# A minibinder on the loops and helices of a GntR family regulator

The surface covered by the binder comprised the target's N-terminal loop, a second loop, and the beginnings of the helices that followed them. The target was a GntR family transcriptional regulator from Eubacteriales, and the binder had 86 residues. All structures and binding outcomes here came from computer prediction rather than measurement.

Target sequence: MEFHHSRPIYEQIVEEFKKKLIRKDVEPGEKIPSQRELAQEIKVNPNTVQRAYREMENEGITQTLRGKGTFIVEDRRMIRRFKKEMGQKTLNRFLEEIEALGYKKEEIPSLVQDYIQDQEDRKDSGTE

Starting binder: SGAVVYDSEGELAELIELMERETDEFLAEKGDDLTDAESDHLGNYFWHLAQQVEDPELRAIAEAFVEKMNKRLERAFEAVKAKRAQ

A model of the two together, with the target as the first chain:
């Protein structure tokens, strides 16, 4: 796992778990690795992993059952929230970059639509 | 392989002094500009240095010192955070 230097490592660990939930690589109710196991797997300071696990419990993403481990909470509503929040971040970044290229906001919907249509047309025209 | 290995009490002492000096210099340089990201990344760097200690008993000592520096960095950031909230 590679980390961006402008953001705390523990925040990026939490974000990766949220992405896994959105992608269904991890499911509600599933047991996740212990803090030590994860620290060894991703080669990160165990203290940082501990912070990430505390953050996930504080946000209600996980709960720890003594003697049994740490589990994803049985609540799919949080996954919808993560998808909306992370999707919004992605859109904001996209808008900033596109506007920096000189596109006006009113041009962006057509720009995206034309690009999507062009990608679909290339797939459909694969036979000559 | 030529990798740096800390496998004696003298070399461990040098590693501990390095981590403490780096923490001192980092905190002095950053002052109120200290960020959570920088603190977290420095702590992770120290942890990787401790993993280069081959002797498990000496490595445990190095890891305990990394934990001491991690707590120091966390306290420093919390103090900066509190000042920004005022």
């Amino acid at each position: 796992m590679e980390f961006h230097h402008s953001r705390p490592i523990y925040e990026q660990i939490v974000e990766e778990f949220k992405k896994k939930l959105i992608r269904k690589d991890v499911e509600p109710g599933e047991k996740i690795p212990s803090q030590r196991e994860l620290a060894q797997e991703i080669k990160v300071n165990p203290n940082t992993v501990q912070r990430a696990y505390r953050e996930m419990e504080n946000e209600g993403i996980t709960q720890t059952l003594r003697g049994k481990g740490t589990f994803i909470v049985e609540d799919r509503r949080m996954i919808r929230r993560f998808k909306k929040e992370m999707g919004q971040k992605t859109l904001n970044r996209f808008l900033e970059e596109i506007e920096a290229l000189g596109y006006k906001k009113e041009e962006i919907p057509s720009l995206v639509q034309d690009y999507i249509q062009d990608q679909e047309d290339r797939k459909d025209s694969g036979t000559e | 392989s030529g990798a740096v290995v800390y496998d004696s009490e003298g070399e461990l002492a040098e590693l501990i002094e390095l981590m403490e000096r780096e923490t001192d210099e980092f905190l002095a340089e950053k002052g109120d500009d200290l960020t959570d990201a920088e603190s977290d990344h420095l702590g992770n760097y120290f942890w990787h240095l401790a993993q280069q200690v081959e002797d498990p008993e000496l490595r445990a000592i190095a890891e305990a010192f990394v934990e001491k520096m991690n707590k120091r960095l966390e306290r420093a950031f919390e103090a900066v955070k509190a000042k920004r909230a005022q």

The binder's second helix lay across this surface, with its third helix alongside. Each design was compared with the parent sequence, the best found up to that point. Replaced residues always belonged to the binder, and their contact partners to the target.

## The asparagine edge and the Tyr10 patch

The first design combined p.Asp7Ser, p.Leu27Ile and p.Asn70Asp. Only Asn70 had reached the target, grazing Asn45 and Asn47. The predicted verdict was a greatly improved binder, which became the parent sequence. Asp70 hydrogen-bonded to both asparagines, while Ser7 and Ile27 stayed clear. A carboxylate accepts bonds from amides well, a plausible explanation, although this replacement was never tested alone.

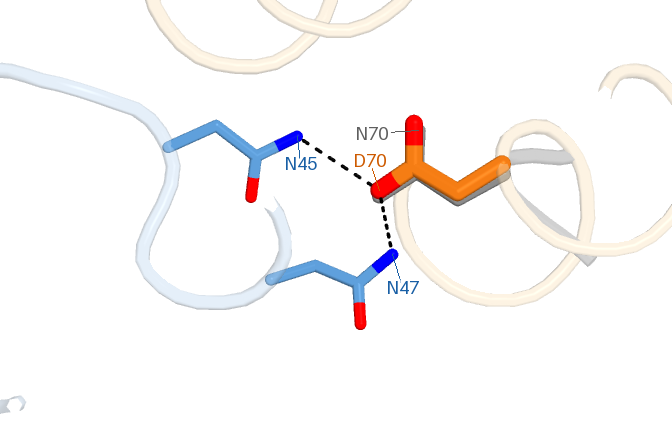
Binder p.Asn70Asp beside target Asn45 and Asn47, with the old side chain gray, the new one orange and target residues blue. Each close-up shows one of several predicted models, with close polar atoms joined by dashes; the text goes by what most predictions agree on, which may be fewer bonds.

Next came p.Trp47Tyr, p.His48Phe and p.Asp70Gln. Trp47 had lain along target Lys43 to Pro46, His48 had bonded to the Lys43 backbone, and Asp70 had held both asparagines. In silico, affinity fell sharply. Neither Tyr47 nor Phe48 held Lys43, and Gln70 only brushed its partners. These losses probably outweighed a new bond from binder Asn44 to target Thr48.

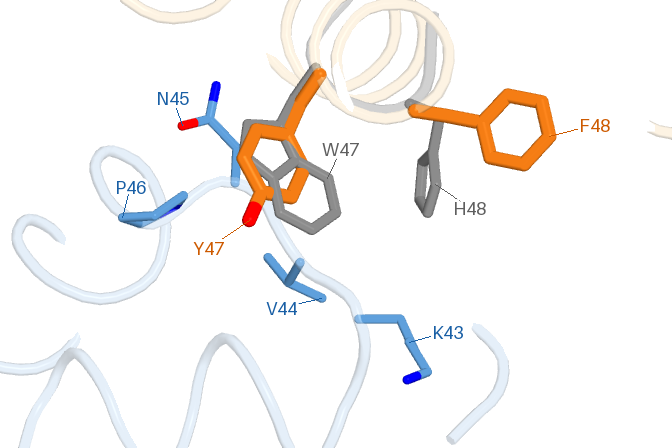
Binder p.Trp47Tyr and p.His48Phe beside target Lys43, Val44, Asn45 and Pro46.

Another design carried p.Asp36Ile, p.Ala37Asn, p.Asp40Asn and p.Val66Gln. Asp36 had engaged Tyr10 and Arg51, Ala37 had rested on Arg7 and Pro8, Asp40 had bonded to Thr48 and the Ile9–Tyr10 backbone, and Val66 had skimmed Asn45. Predicted binding got much worse, and no reliable arrangement emerged. Removing the acid that paired with Arg51 was one possible cause.

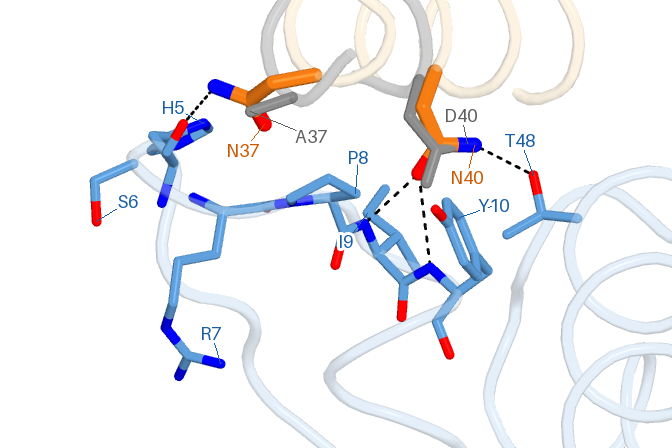
Binder p.Asp40Asn and p.Ala37Asn near target Arg7, Pro8, Ile9, Tyr10 and Thr48.

The replacements p.Trp47Phe, p.Asp70Leu and p.Glu74Ser altered the ring covering target Lys43 to Pro46, the acid bonded to the asparagines, and a light touch on Asn47. They greatly reduced modelled affinity, leaving the binder's placement uncertain. Phenylalanine offers less surface than tryptophan and leucine cannot hydrogen-bond through its side chain, so either could have contributed.

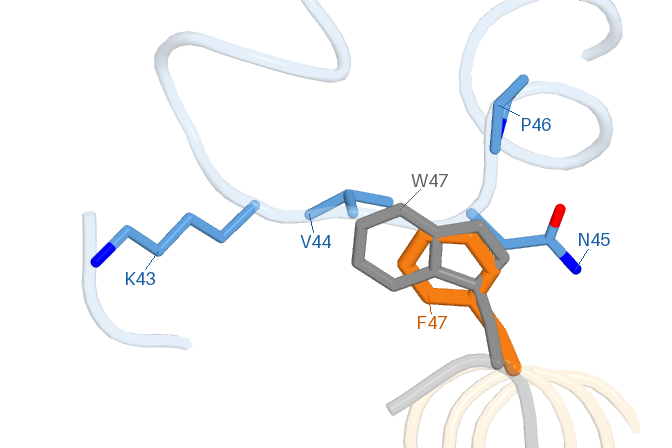
Binder p.Trp47Phe beside target Lys43, Val44, Asn45 and Pro46.

With p.Asp36Glu, which lengthened the acid touching Pro8, Tyr10 and Arg51, the binder was predicted to grip about as well as before. Glutamate kept the packing, the Tyr10 hydrogen bond and the Arg51 salt bridge, suggesting room for either length. The parent sequence was retained.

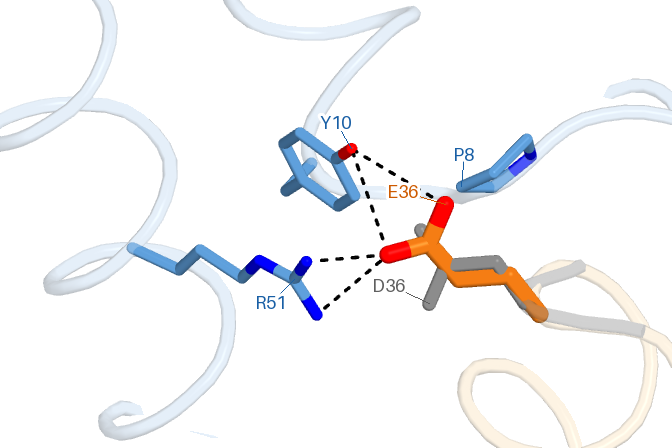
Binder p.Asp36Glu beside target Pro8, Tyr10 and Arg51.

The replacement p.Glu74Asp shortened a side chain that only grazed Asn47. The computed verdict was an equivalent binder, and it was not adopted. Asp74 brushed Asn47 and Arg51, apparently too lightly to matter.

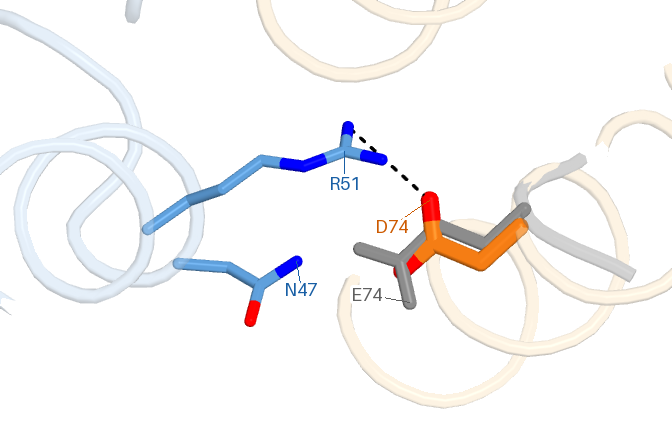
Binder p.Glu74Asp near target Asn47 and Arg51.

In p.Asp40Phe, a ring replaced the acid that had packed against Pro8 and Ile9 and bonded to Thr48 and the Ile9–Tyr10 backbone. In silico, affinity rose, and this design became the parent sequence. Phe40 lay against Tyr10, Thr48 and Arg51. The original hydrogen bonds disappeared, as did the one from binder Asp70 to target Asn47. Burying a carboxylate costs it its water, so a ring covering this patch may have been the better bargain.

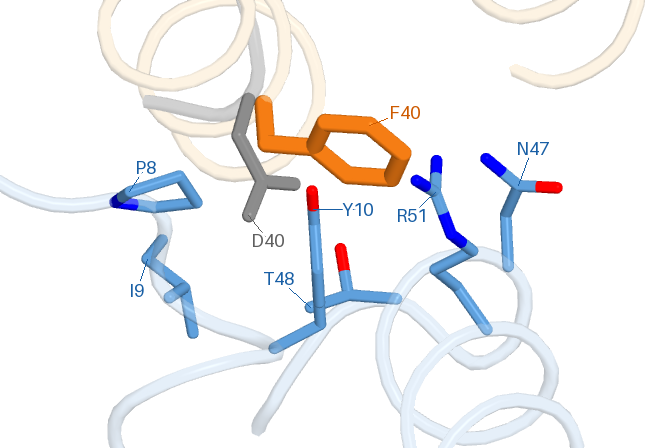
Binder p.Asp40Phe among target Pro8, Ile9, Tyr10, Thr48 and Arg51.

The next design joined p.Asp36Glu, p.Phe40Ser and p.Asn44Thr. Asp36 and Phe40 had shared Tyr10 and Arg51, while Asn44 had touched Ile9 and bonded to the Asn45 backbone. Predicted binding became far weaker, without a dependable pose. Since Glu36 had been tolerated, suspicion fell on the smaller side chains at 40 and 44.

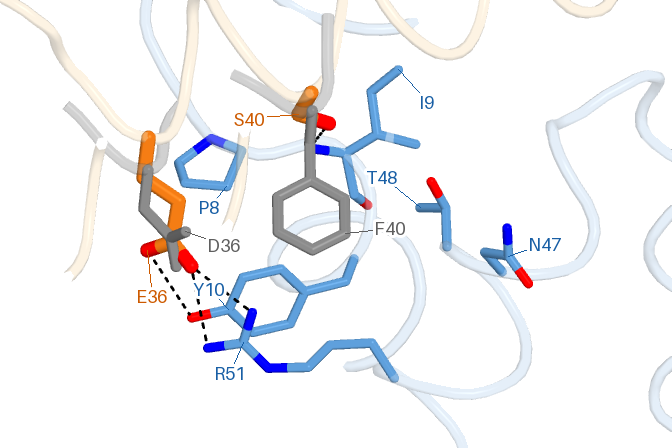
Binder p.Asp36Glu and p.Phe40Ser near target Pro8, Tyr10, Thr48 and Arg51.

Together, p.Ala37Ile, p.Phe40Leu, p.Asn44Asp and p.Asp70Glu changed the residues touching, respectively, Arg7 and Pro8, the Tyr10 patch, Ile9 and Asn45, and both asparagines. They reduced modelled affinity severely. The binder shifted: Ile37 kept only Pro8, Leu40 kept only Tyr10, and binder Asp36 lost Tyr10. Asp44 bonded to Asn45 and Thr48, and Glu70 preserved the old contacts, but this apparently could not offset the poorer fit.

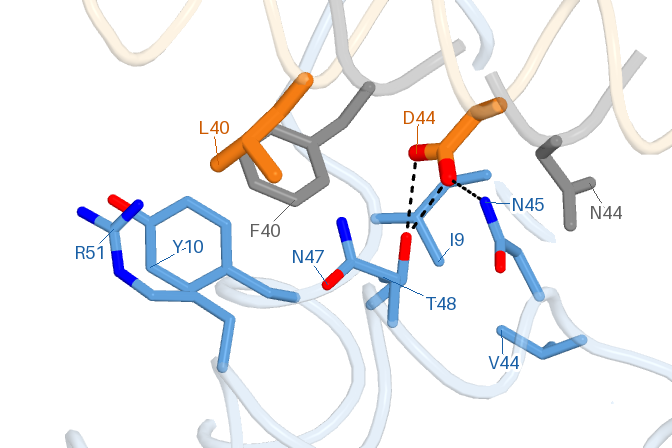
Binder p.Phe40Leu and p.Asn44Asp near target Ile9, Tyr10, Asn45, Thr48 and Arg51.

## The N-terminal loop and Lys43

Binder His41 had packed against His5 and Ile9, bonding to His5 and the backbone of His4 and Arg7. With p.His41Asn alone, the predicted grip was far poorer. Asn41 merely skimmed Pro8 and Ile9, and binder Ala37 lost Arg7. The small amide probably could not fill the space that the ring had occupied.

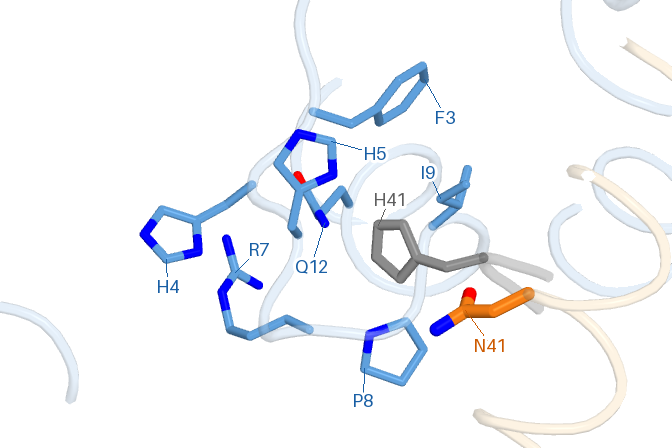
Binder p.His41Asn near target His4, His5, Arg7, Pro8 and Ile9.

A further design combined p.His41Lys, p.Asp70Thr and p.Glu74Asn. His41 had held the N-terminal loop, Asp70 had bonded to Asn45, and Glu74 now bonded to Asn47. The predicted verdict was a badly impaired binder, with no trustworthy placement. Losing the ring may again have mattered, though both acids went with it.

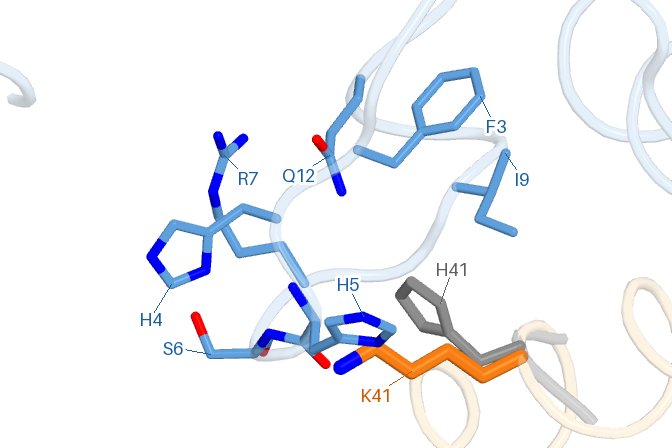
Binder p.His41Lys, laid onto the earlier design's pose, near target His4, His5, Arg7 and Ile9.

The replacements p.Ala37Pro, p.Phe40Asp and p.Asn44Ser altered contacts with Arg7 and Pro8, the Tyr10 patch, and Ile9 and Asn45. In silico, affinity dropped steeply, and the complex could not be modelled with confidence. Besides giving up the favored Phe40, this design placed proline in a helix, where it tends to disrupt backbone hydrogen bonding.

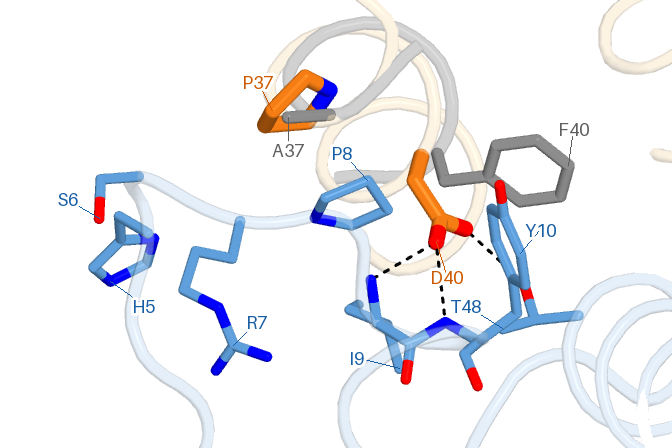
Binder p.Phe40Asp and p.Ala37Pro near target Arg7, Pro8, Ile9, Tyr10 and Thr48.

When it came to p.His48Trp, which enlarged the residue that packed against Lys43 and bonded to its backbone, predicted binding got worse. Trp48 found no lasting partner, so the lost contact was the likely cost.

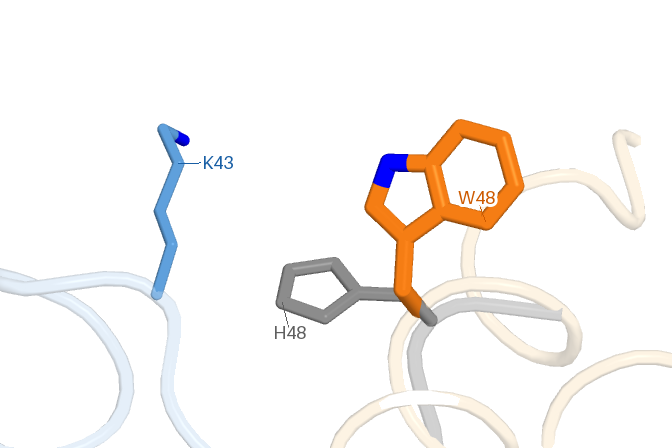
Binder p.His48Trp near target Lys43.

The set p.Phe40Leu, p.His41Ile and p.Asp70Ser replaced the rings on the Tyr10 patch and N-terminal loop, and the acid at Asn45 and Asn47. It greatly reduced computed affinity. Leu40 touched Pro8 and Tyr10 but not Thr48 or Arg51, and Ile41 scarcely reached His5. Ser70 preserved the old contacts, which suggested that branched aliphatic groups were poor substitutes for the rings.

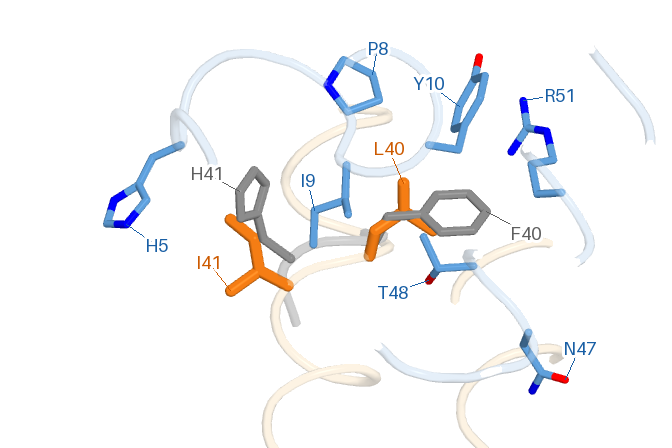
Binder p.Phe40Leu and p.His41Ile near target His5, Pro8, Tyr10, Thr48 and Arg51.

Another design carried p.Asp36Glu, p.Phe40Glu, p.His41Trp and p.His48Gln. The old residues had engaged Tyr10 and Arg51, the N-terminal loop, and Lys43. With these replacements, the modelled grip was weaker. Trp41 spread over Phe3, His4, His5 and Ile9, and Glu40 bonded to the Ile9–Tyr10 backbone. However, Glu36 kept only its salt bridge and Gln48 hardly met Lys43. Those losses, or burying an acid at 40, may have outweighed the new packing.

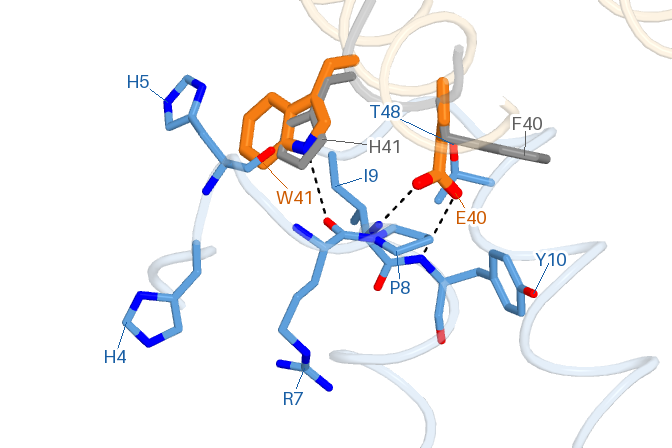
Binder p.His41Trp and p.Phe40Glu near target His4, His5, Arg7, Ile9, Tyr10 and Thr48.

## Across the interface and its margins

The replacement p.Asp36Glu was then tried alone in the Phe40 parent sequence, where Asp36 held Tyr10 and Arg51. The predicted verdict was an equivalent binder, so the parent sequence stood. Glu36 kept both partners and added Pro8, again suggesting that length mattered little.

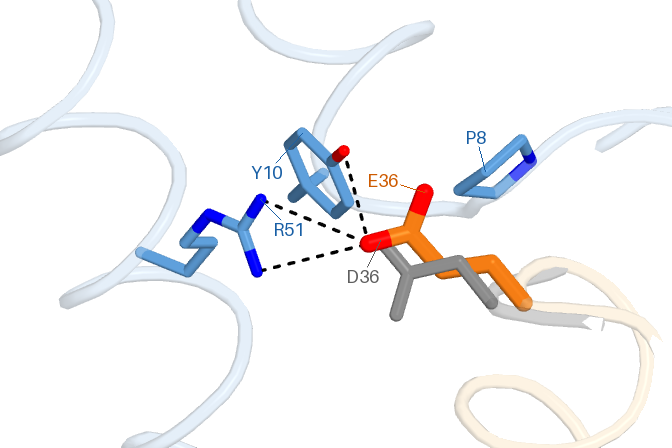
Binder p.Asp36Glu with target Pro8, Tyr10 and Arg51.

Next, p.Asp36Glu was joined by p.His41Phe, p.Asn44Gln and p.Glu67Phe. Asp36 had held Tyr10 and Arg51, His41 the N-terminal loop, and Asn44 Ile9 and Asn45, while Glu67 had lacked a stable partner. In silico, affinity increased, and all four passed into the parent sequence.

Glu36 behaved as before. Phe41 packed against Phe3, His4, His5 and Ile9 without histidine's hydrogen bonds, suggesting that a ring's shape could suffice. The longer Gln44 added Val44 packing and a bond to the Lys43 backbone, and Phe67 covered Pro46 and Asn47. Binder Asp70 regained its Asn47 bond, although Trp47 lost Lys43 and Val44, and Phe40 lost Arg51. Broader coverage probably helped, but no single replacement could be credited.

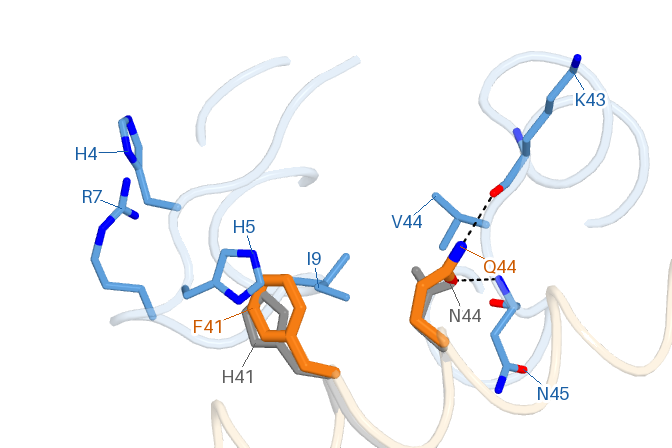
Binder p.His41Phe and p.Asn44Gln near target His4, His5, Ile9, Lys43, Val44 and Asn45.

In this parent sequence, His48 no longer held the target. When p.His48Gln was introduced, predicted binding stayed about where it was, and the replacement was not kept. Gln48 also found no partner, so there had probably been little to lose.

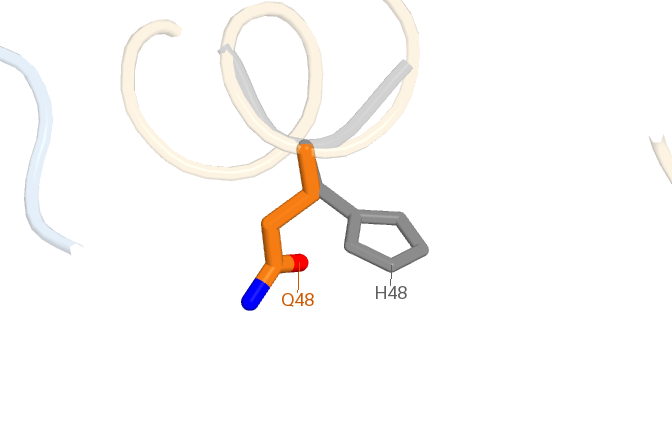
Binder p.His48Gln, with no target residue close enough to be drawn.

The replacement p.Val80Ala trimmed a third-helix residue with no lasting target contact. It was essentially neutral for computed affinity and was not adopted. Ala80 likewise stayed clear of the interface.

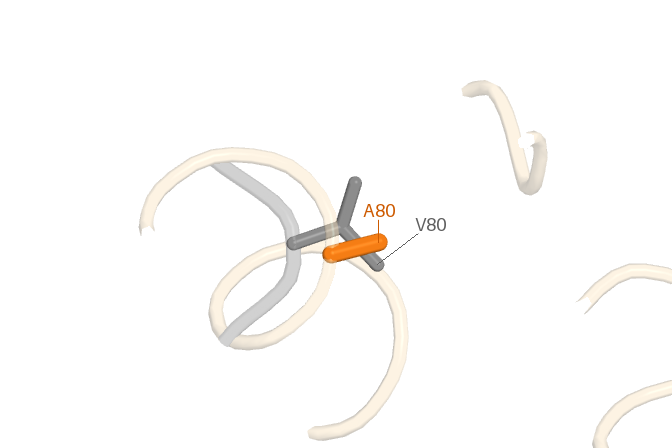
Binder p.Val80Ala, with no target residue near enough to be shown.

## The assembled interface

The best design carried p.Asp7Ser, p.Leu27Ile, p.Asp36Glu, p.Asp40Phe, p.His41Phe, p.Asn44Gln, p.Glu67Phe and p.Asn70Asp. It was predicted to bind far better than the starting binder, with a confidently modelled interface.

Final binder: SGAVVYSSEGELAELIELMERETDEFIAEKGDDLTEAESFFLGQYFWHLAQQVEDPELRAIAEAFVFKMDKRLERAFEAVKAKRAQ

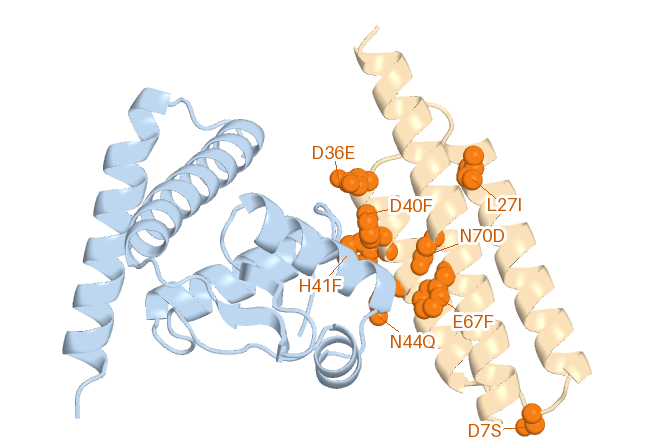
The final complex, with the target pale blue, the binder pale orange and side chains differing from the start as orange spheres.

The predictions favored aromatic rings framed by polar contacts. On the binder's second helix, they favored either acid at 36 for target Tyr10 and Arg51, phenylalanine at 40 for Tyr10 and Thr48, and histidine or phenylalanine at 41 for the N-terminal loop. Only Phe40 showed a gain in isolation. The best design also had a small Ala37 against Arg7 and Pro8, Gly43 bonding through its backbone to Asn45, Gln44 reaching the second loop's backbone, and Trp47 over Asn45 and Pro46. On the third helix, Phe67 covered Pro46 and Asp70 bonded to both asparagines.

The predictions argued directly against asparagine at 41 and tryptophan at 48. Less certainly, because they came only in combinations, they disfavored small or aliphatic residues in place of the rings at 40 and 41, smaller rings at 47, proline at 37, and loss of the acids at 36 and 70.